A lone valine, set in a glycine-rich loop among mostly polar neighbors, is the most distinctive residue of this site on a bacterial DUF1697 domain-containing protein. The structures and effects described here all come from computation, and none rests on a binding measurement.

The target sequence: MFLFVSLLRGINVSGQKKIPMKELKALYEELSLSEVRTYVQSGNVIFETRETNRDTLIEGIQQKISEKYGFQVSVILRTLEEMQEVIVRKPFPGSEASPSWYVTFLAKQPDPARIEALQQLDLRPEWFQLLDREVYLSCPKGYGNTKLSNAFFETKLKVTATTRNWRTINELVRLMQE

The starting binder, 63 residues long: SKEEKIKEKESTFDGMMMDFYDELHYKGIDFLDEPYKGLKEIIEKLVADMRKAYLFKAKQNLN

Folding the sequences together gives this model.
Amino acid sequence: MFLFVSLLRGINVSGQKKIPMKELKALYEELSLSEVRTYVQSGNVIFETRETNRDTLIEGIQQKISEKYGFQVSVILRTLEEMQEVIVRKPFPGSEASPSWYVTFLAKQPDPARIEALQQLDLRPEWFQLLDREVYLSCPKGYGNTKLSNAFFETKLKVTATTRNWRTINELVRLMQE
Amino acid sequence: SKEEKIKEKESTFDGMMMDFYDELHYKGIDFLDEPYKGLKEIIEKLVADMRKAYLFKAKQNLN
Repeated sequence: MFLFVSLLRGINVSGQKKIPMKELKALYEELSLSEVRTYVQSGNVIFETRETNRDTLIEGIQQKISEKYGFQVSVILRTLEEMQEVIVRKPFPGSEASPSWYVTFLAKQPDPARIEALQQLDLRPEWFQLLDREVYLSCPKGYGNTKLSNAFFETKLKVTATTRNWRTINELVRLMQE
Repeated sequence: SKEEKIKEKESTFDGMMMDFYDELHYKGIDFLDEPYKGLKEIIEKLVADMRKAYLFKAKQNLN
């Protein structure tokens, strides 16, 4: 059995793309995914499966949501080991968690030329660092004032992106280890 | 383009609201449970109204 978290992009925010968490859990169970746990309404779903093909998992979840609710939701998938690596590689100063820290998860590795172009931008006092398929963000004035939105990265990098705050990421890893 | 900038504003607002809901959950506030379960629909309505106002203002600033 392999342990995953799926990160849904843009559900249950602002009255759009509404999926009750009990229904989301049942939807994953209908896909024969086991030990299904949801965490907060942003759509973090932990599950176990024997399936190792990530594209099969992602496409199955997205298709089931589309069939049941009639709207499209992009899904990004990570293993426990991948999520642990996100925490270990953090480029943030010091060892303490900060409310200004976020991670934007990318569905796939972006084109290196697009990464280089993005790195030329001056976004102070905000900053970001891209490592592999994750973009670490510092938003010292809060996320509500950020230029570093999901749509910003999707436009610049041409890959699907979804963001979680640092505390949520640490909580997901804690839950996945239980 | 104007369409891209509006999508960025939508994404920023939605991310802010996600962060808000995550913070409430961390503080033990669950709108599906007592004593807060009566507030879910009120909060969702207010958030939807704030989103409309935020985007209306964003569209005006692009003209």

That valine is the target's V13. The binder lays its first helix across the site, from target A151 and F152, past G144 and V13, to Y39 and R167. Its second helix reaches target S14 and K18. Each design is compared with the baseline, meaning the best design so far, which is initially the starting binder.

Y54F, in the binder's second helix, makes no appreciable difference in silico. The tyrosine only grazes target G144, and phenylalanine has no lasting contact with the target. The hydroxyl appears to contribute little, and the baseline stays.

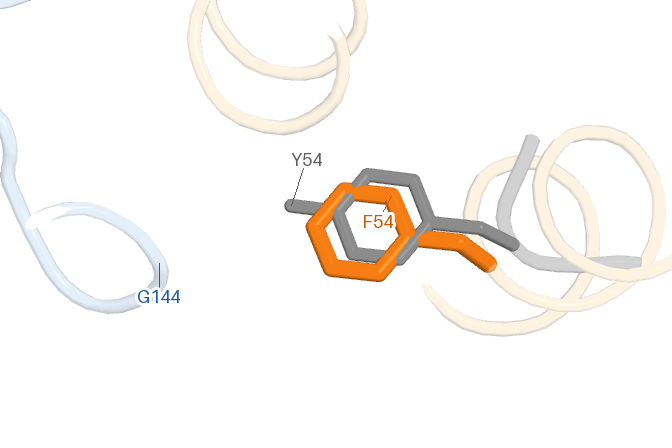
Y54F near target G144, with the old side chain in gray, the new one in orange and target residues in blue. These views use one predicted model apiece and draw its polar contacts as dashes; the text counts only contacts that most of the models share.

T12F, in the first helix, is expected to be a much weaker binder. Threonine rests against target G144 and hydrogen bonds to the backbone of T146, whereas the phenylalanine design cannot be placed reliably on the target. A large, rigid ring may not fit so close to the target's main chain.

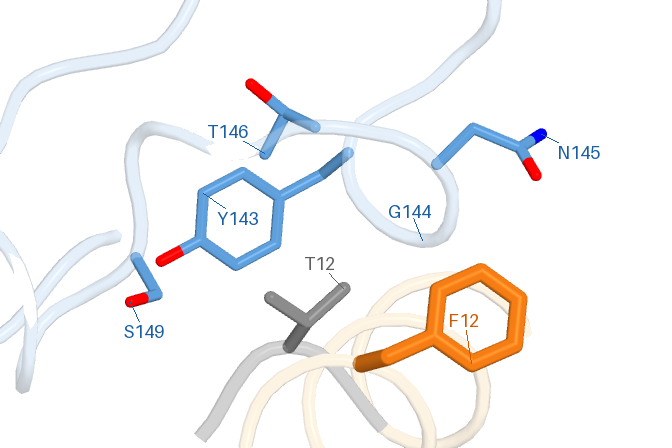
T12F with target Y143, G144, N145, T146 and S149.

E4D/F13H/Y26V/Y54F, three replacements in the first helix and one in the second, underperforms in silico. Binder position 13 loses its packing on target S14, and position 26 trades packing on R167 for a glancing touch of Y39 and V40. Positions 4 and 54 remain marginal. Nearby, binder Y21 leaves target Q41, and binder D22 shifts from T168 toward V40 and Q41. Losing aromatic surface is a plausible cause, but no single replacement can be blamed.

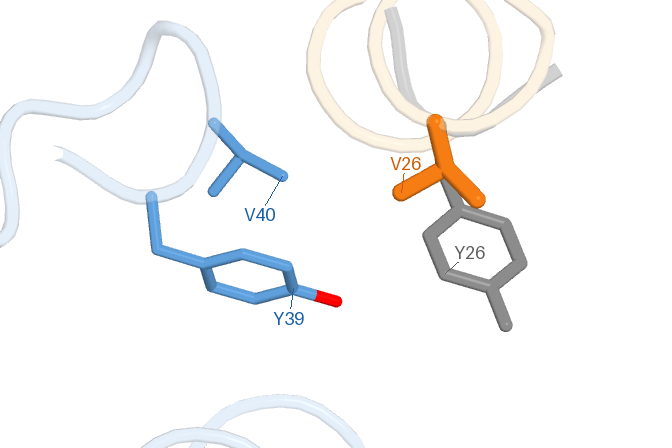
Y26V with target Y39 and V40, the old binder laid onto the new pose.

D14R, in the first helix, brings a large predicted loss. The aspartate lies against target V13 and hydrogen bonds to S14; with arginine, no dependable binding arrangement emerges. This target loop also carries R9, so a long, positive side chain could suffer both crowding and repulsion.

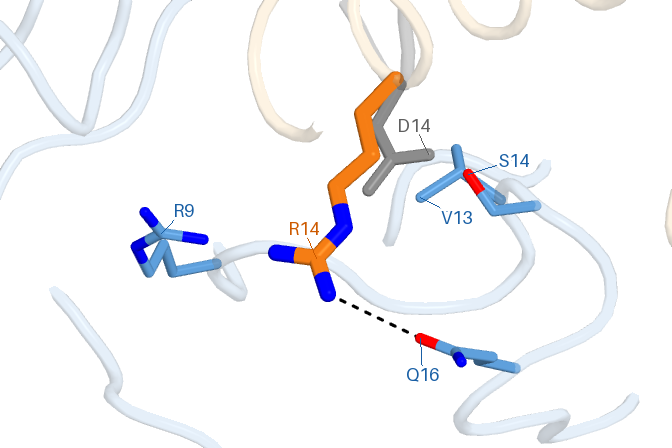
D14R with target R9, V13, S14 and Q16.

D14N is expected to be a weaker binder. Asparagine keeps both the packing on target V13 and the hydrogen bond to S14, and binder E8 and Y54 even add backbone hydrogen bonds with target S149 and G144. These contacts do not explain the decline. Since the shape hardly changes, the result suggests that negative charge is useful here.

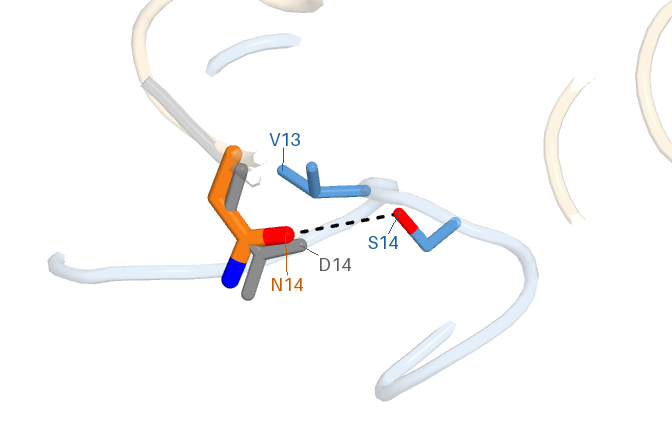
D14N with target V13 and S14.

R51I, in the second helix, underperforms badly in silico. Arginine packs against target S14, while the isoleucine design has no well-defined position on the target. A stiff side chain that branches close to the backbone may fit poorly where a flexible one can adjust.

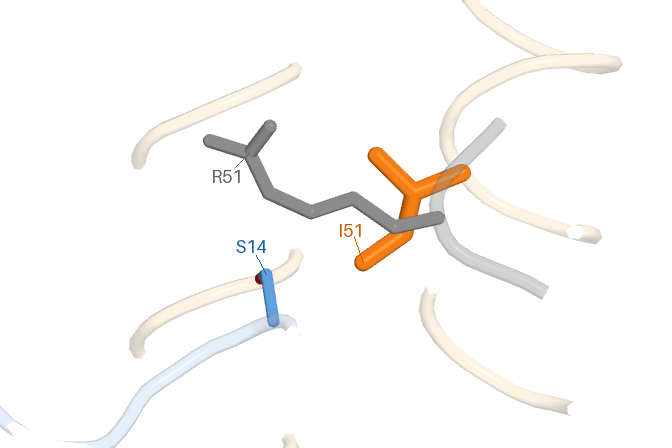
R51I beside target S14.

R51A leaves predicted binding about level with the baseline. Alanine scarcely reaches target S14, but binder M17 picks up V13 and binder D22 forms a salt bridge with R167. The arginine therefore seems dispensable, and isoleucine's trouble more likely lies in its own shape than in the missing charge.

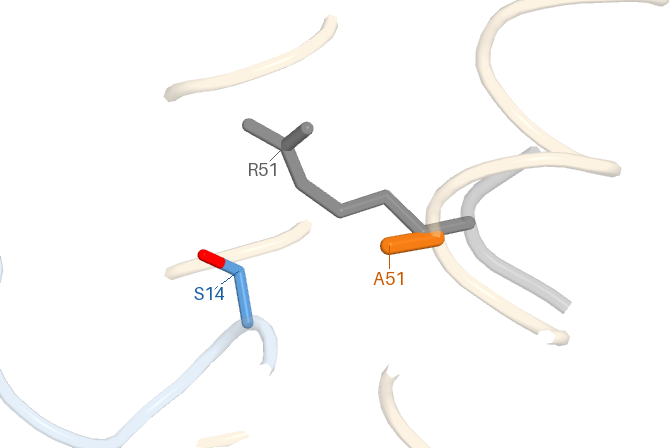
R51A beside target S14.

With D22F, in the first helix, the predicted loss is large. The aspartate hydrogen bonds to target T168, and the model cannot settle on a complex once it is replaced. Phenylalanine offers no hydrogen bond and probably brings too much bulk into a polar patch that includes target N165 and R167.

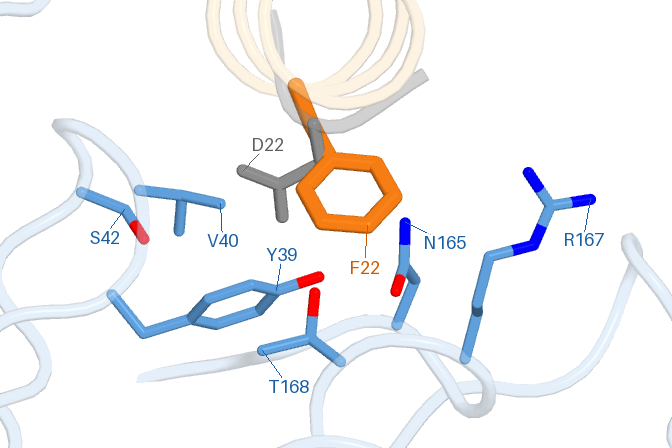
D22F with target Y39, V40, S42, N165, R167 and T168.

M18D, midway along the first helix, is expected to be a far weaker binder. Methionine nestles against target V13, S42 and R164, and the aspartate design yields no trustworthy pose. Aspartate is likely too short to fill that space, and shielding its charge from water would be costly.

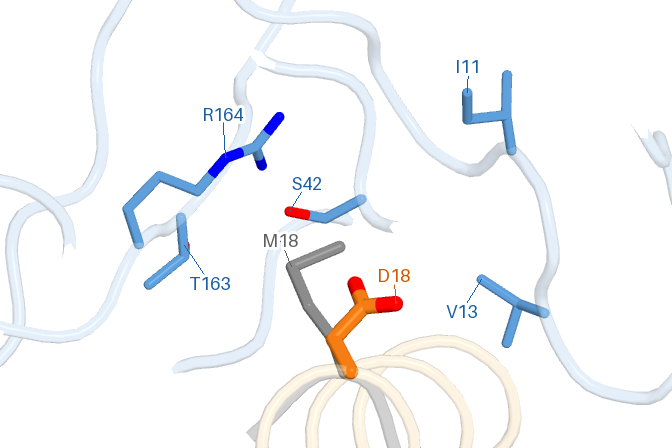
M18D with target I11, V13, S42, T163 and R164.

Y54G underperforms by a wide margin in silico. The binding arrangement becomes uncertain, although the tyrosine only brushes target G144, so target contacts offer little explanation. Phenylalanine is tolerated here, which suggests that the ring supports the binder's own fold or that flexible glycine destabilizes the second helix.

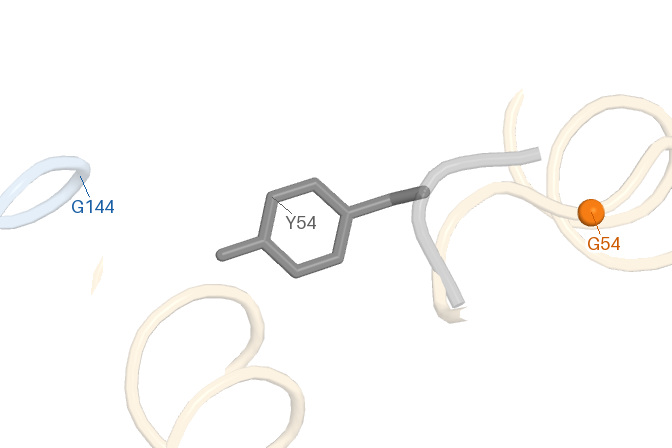
Y54G near target G144, the variant laid onto the earlier design's pose.

K7M, early in the first helix, gives essentially no predicted change. Lysine and methionine both just skim target A151. Binder E8 gains a backbone hydrogen bond with target S149, but that bond also appears in designs that fare worse, so it says little by itself. The starting binder remains the baseline.

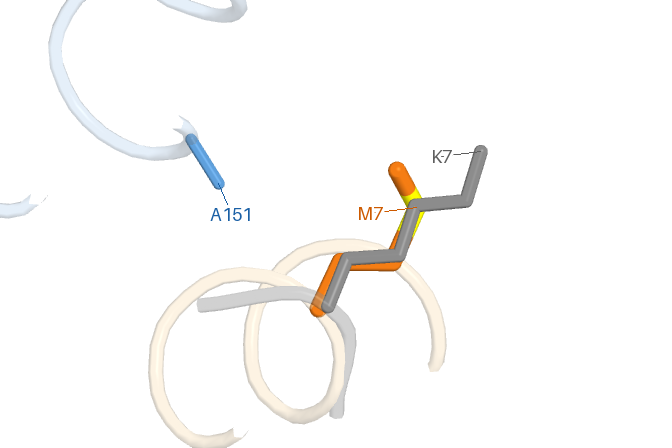
K7M beside target A151.

E41K, in the second helix, outperforms the baseline in silico and is carried forward. Neither glutamate nor lysine holds a steady contact with the target, yet binder M17 and Y21 now both pack on target V13. The effect is presumably indirect: reversing a charge may alter how the binder's helices sit together, letting the first close around the valine.

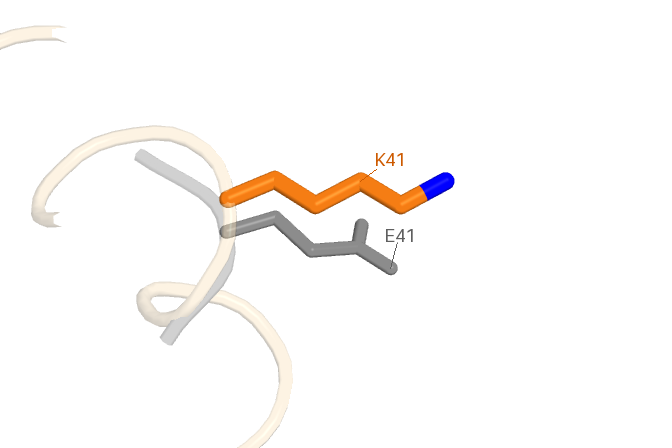
E41K, with no target residue close enough to be drawn.

T12Y/D14L/H25V/R51L, spread over both helices, is expected to be a much weaker binder than the new baseline. The original residues touch target G144 and T146, V13 and S14, Y39 and V40, and S14, respectively; the replacements leave no credible complex. A ring at binder position 12 and an uncharged position 14 echo earlier losses, though their shares cannot be separated here.

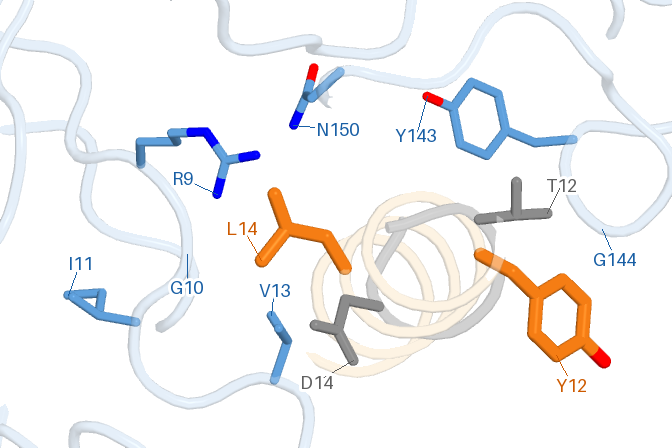
T12Y and D14L with target R9, G10, I11, V13, Y143, G144 and N150, the variant laid onto the earlier design's pose.

H25F, late in the first helix, performs much like the baseline in silico and is not kept. Both rings pack on target Y39 and V40. This patch seems to accept a flat aromatic surface with or without histidine's polar nitrogens.

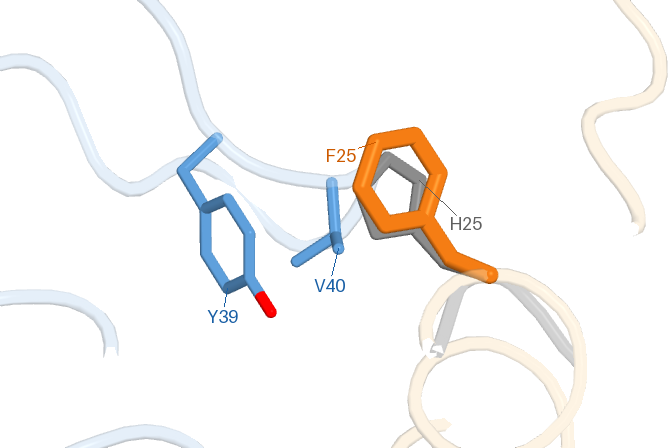
H25F with target Y39 and V40.

E23L, also in the first helix, produces a large predicted loss. Glutamate forms a salt bridge with target R167, which leucine hardly touches. Binder M17 and Y21 also lose their packing on target V13, although binder L32 gains Q41. Removing the charge pair may let the helix shift, with consequences well beyond the replaced residue.

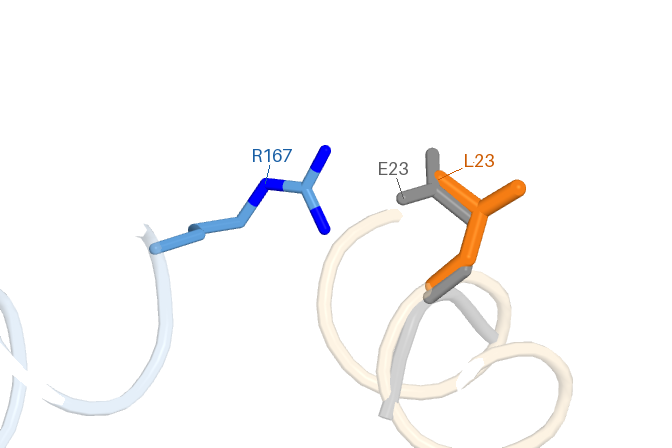
E23L beside target R167.

L32D, in the loop between the binder's helices, is a predicted gain and joins E41K in the baseline. Both side chains make only slight contact with target M21. The new interactions lie elsewhere: binder D22 hydrogen bonds to target N165, and binder E44 packs on K18. Aspartate may suit an exposed loop better than leucine and so help position the helices.

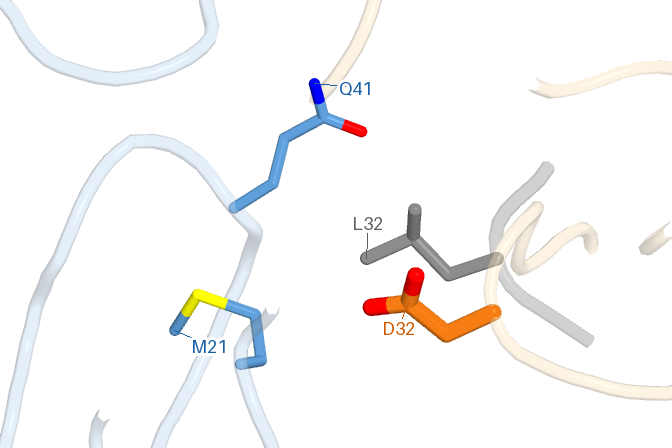
L32D with target M21 and Q41.

T12I is expected to bind about as well as this baseline and is not adopted. Isoleucine gives up threonine's hydrogen bond to the target T146 backbone but packs on Y143, G144, T146 and S149. Binder D14 gains packing on target V13, while binder S11 loses it on A151. Added packing plausibly offsets the missing bond, which points to size or shape as the problem with phenylalanine.

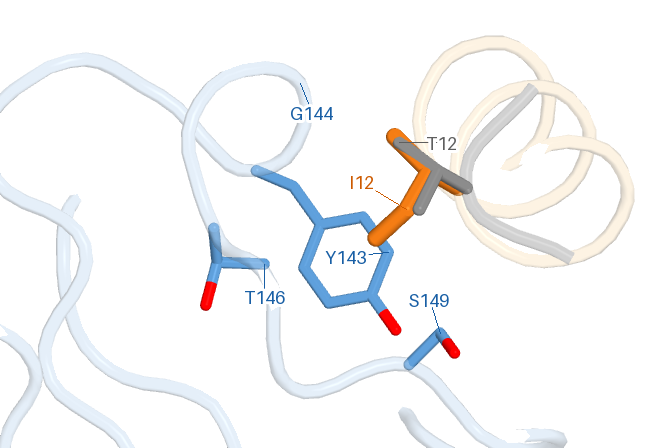
T12I with target Y143, G144, T146 and S149.

E8I/D14E/M18Q/H25F, all in the first helix, outperforms the baseline in silico and replaces it. Binder I8 keeps the packing on target A151 and F152, a nonpolar patch suited to isoleucine, and adds a backbone hydrogen bond with S149. In the outgoing baseline, binder D14 only grazes target V13 and S14; the longer E14 packs on V13 and reaches R9 for a salt bridge. Binder M18 there lies against target T163 and R164, whereas Q18 packs on V13 and S42 and hydrogen bonds to the T163 backbone. Binder F25 stays on target Y39 and V40.

Elsewhere, binder Y26 gains hydrogen bonds to target N165 and T168, while binder E23 loses its salt bridge with R167 and binder R51 leaves S14. H25F is neutral alone in an earlier baseline, but the gain cannot be assigned to any one replacement.

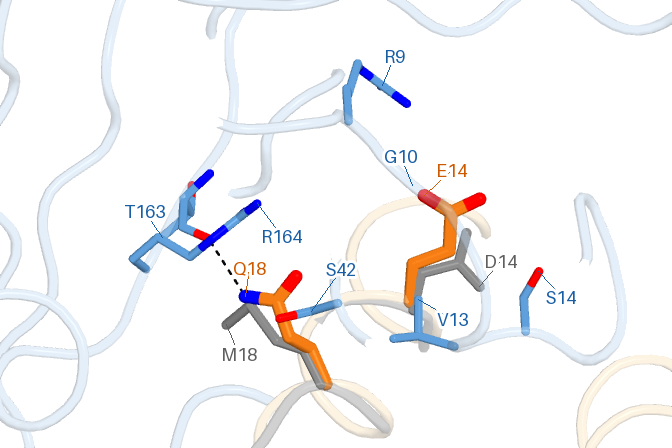
M18Q and D14E with target R9, G10, V13, S14, S42, T163 and R164.

This design, E8I/D14E/M18Q/H25F/L32D/E41K relative to the start, is the best overall. It is expected to be a far stronger binder than the starting one, and its interface is modelled with confidence.

The final sequence: SKEEKIKIKESTFEGMMQDFYDELFYKGIDFDDEPYKGLKKIIEKLVADMRKAYLFKAKQNLN

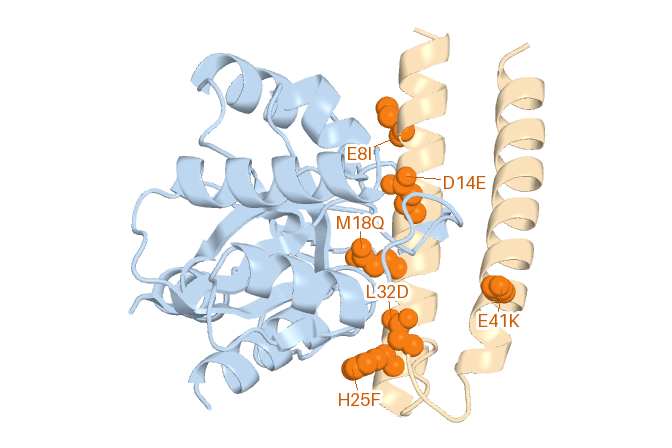
The whole final complex, with the target in pale blue, the binder in pale orange and side chains that differ from the start as orange spheres.

The predictions favor a binder whose first helix surrounds target V13, using positions 14, 17, 18 and 21. Binder position 14 does best with an acid, and glutamate can reach target R9; arginine and asparagine both give predicted losses. Position 18 accommodates a long, uncharged side chain, methionine or glutamine, and disfavors aspartate. Toward one end of the helix, isoleucine at position 8 covers target A151 and F152, S11 bonds to the target backbone, and position 12 accepts threonine or isoleucine but appears too tight for an aromatic ring.

Toward the other end, the predictions favor polar partners for target Y102, N165, R167 and T168, supplied by binder D19, D22 and Y26, along with a ring at position 25 against target Y39 and V40. Phenylalanine at binder position 22 and leucine at 23 are best avoided, even though the E23 salt bridge is absent from the final model. In the second helix, binder E44 pairs with target K18, position 51 tolerates arginine or alanine but not isoleucine, and position 54 favors a ring over glycine. Aspartate at binder position 32 and lysine at 41 are also favored, apparently through indirect effects on how the binder sits against the site.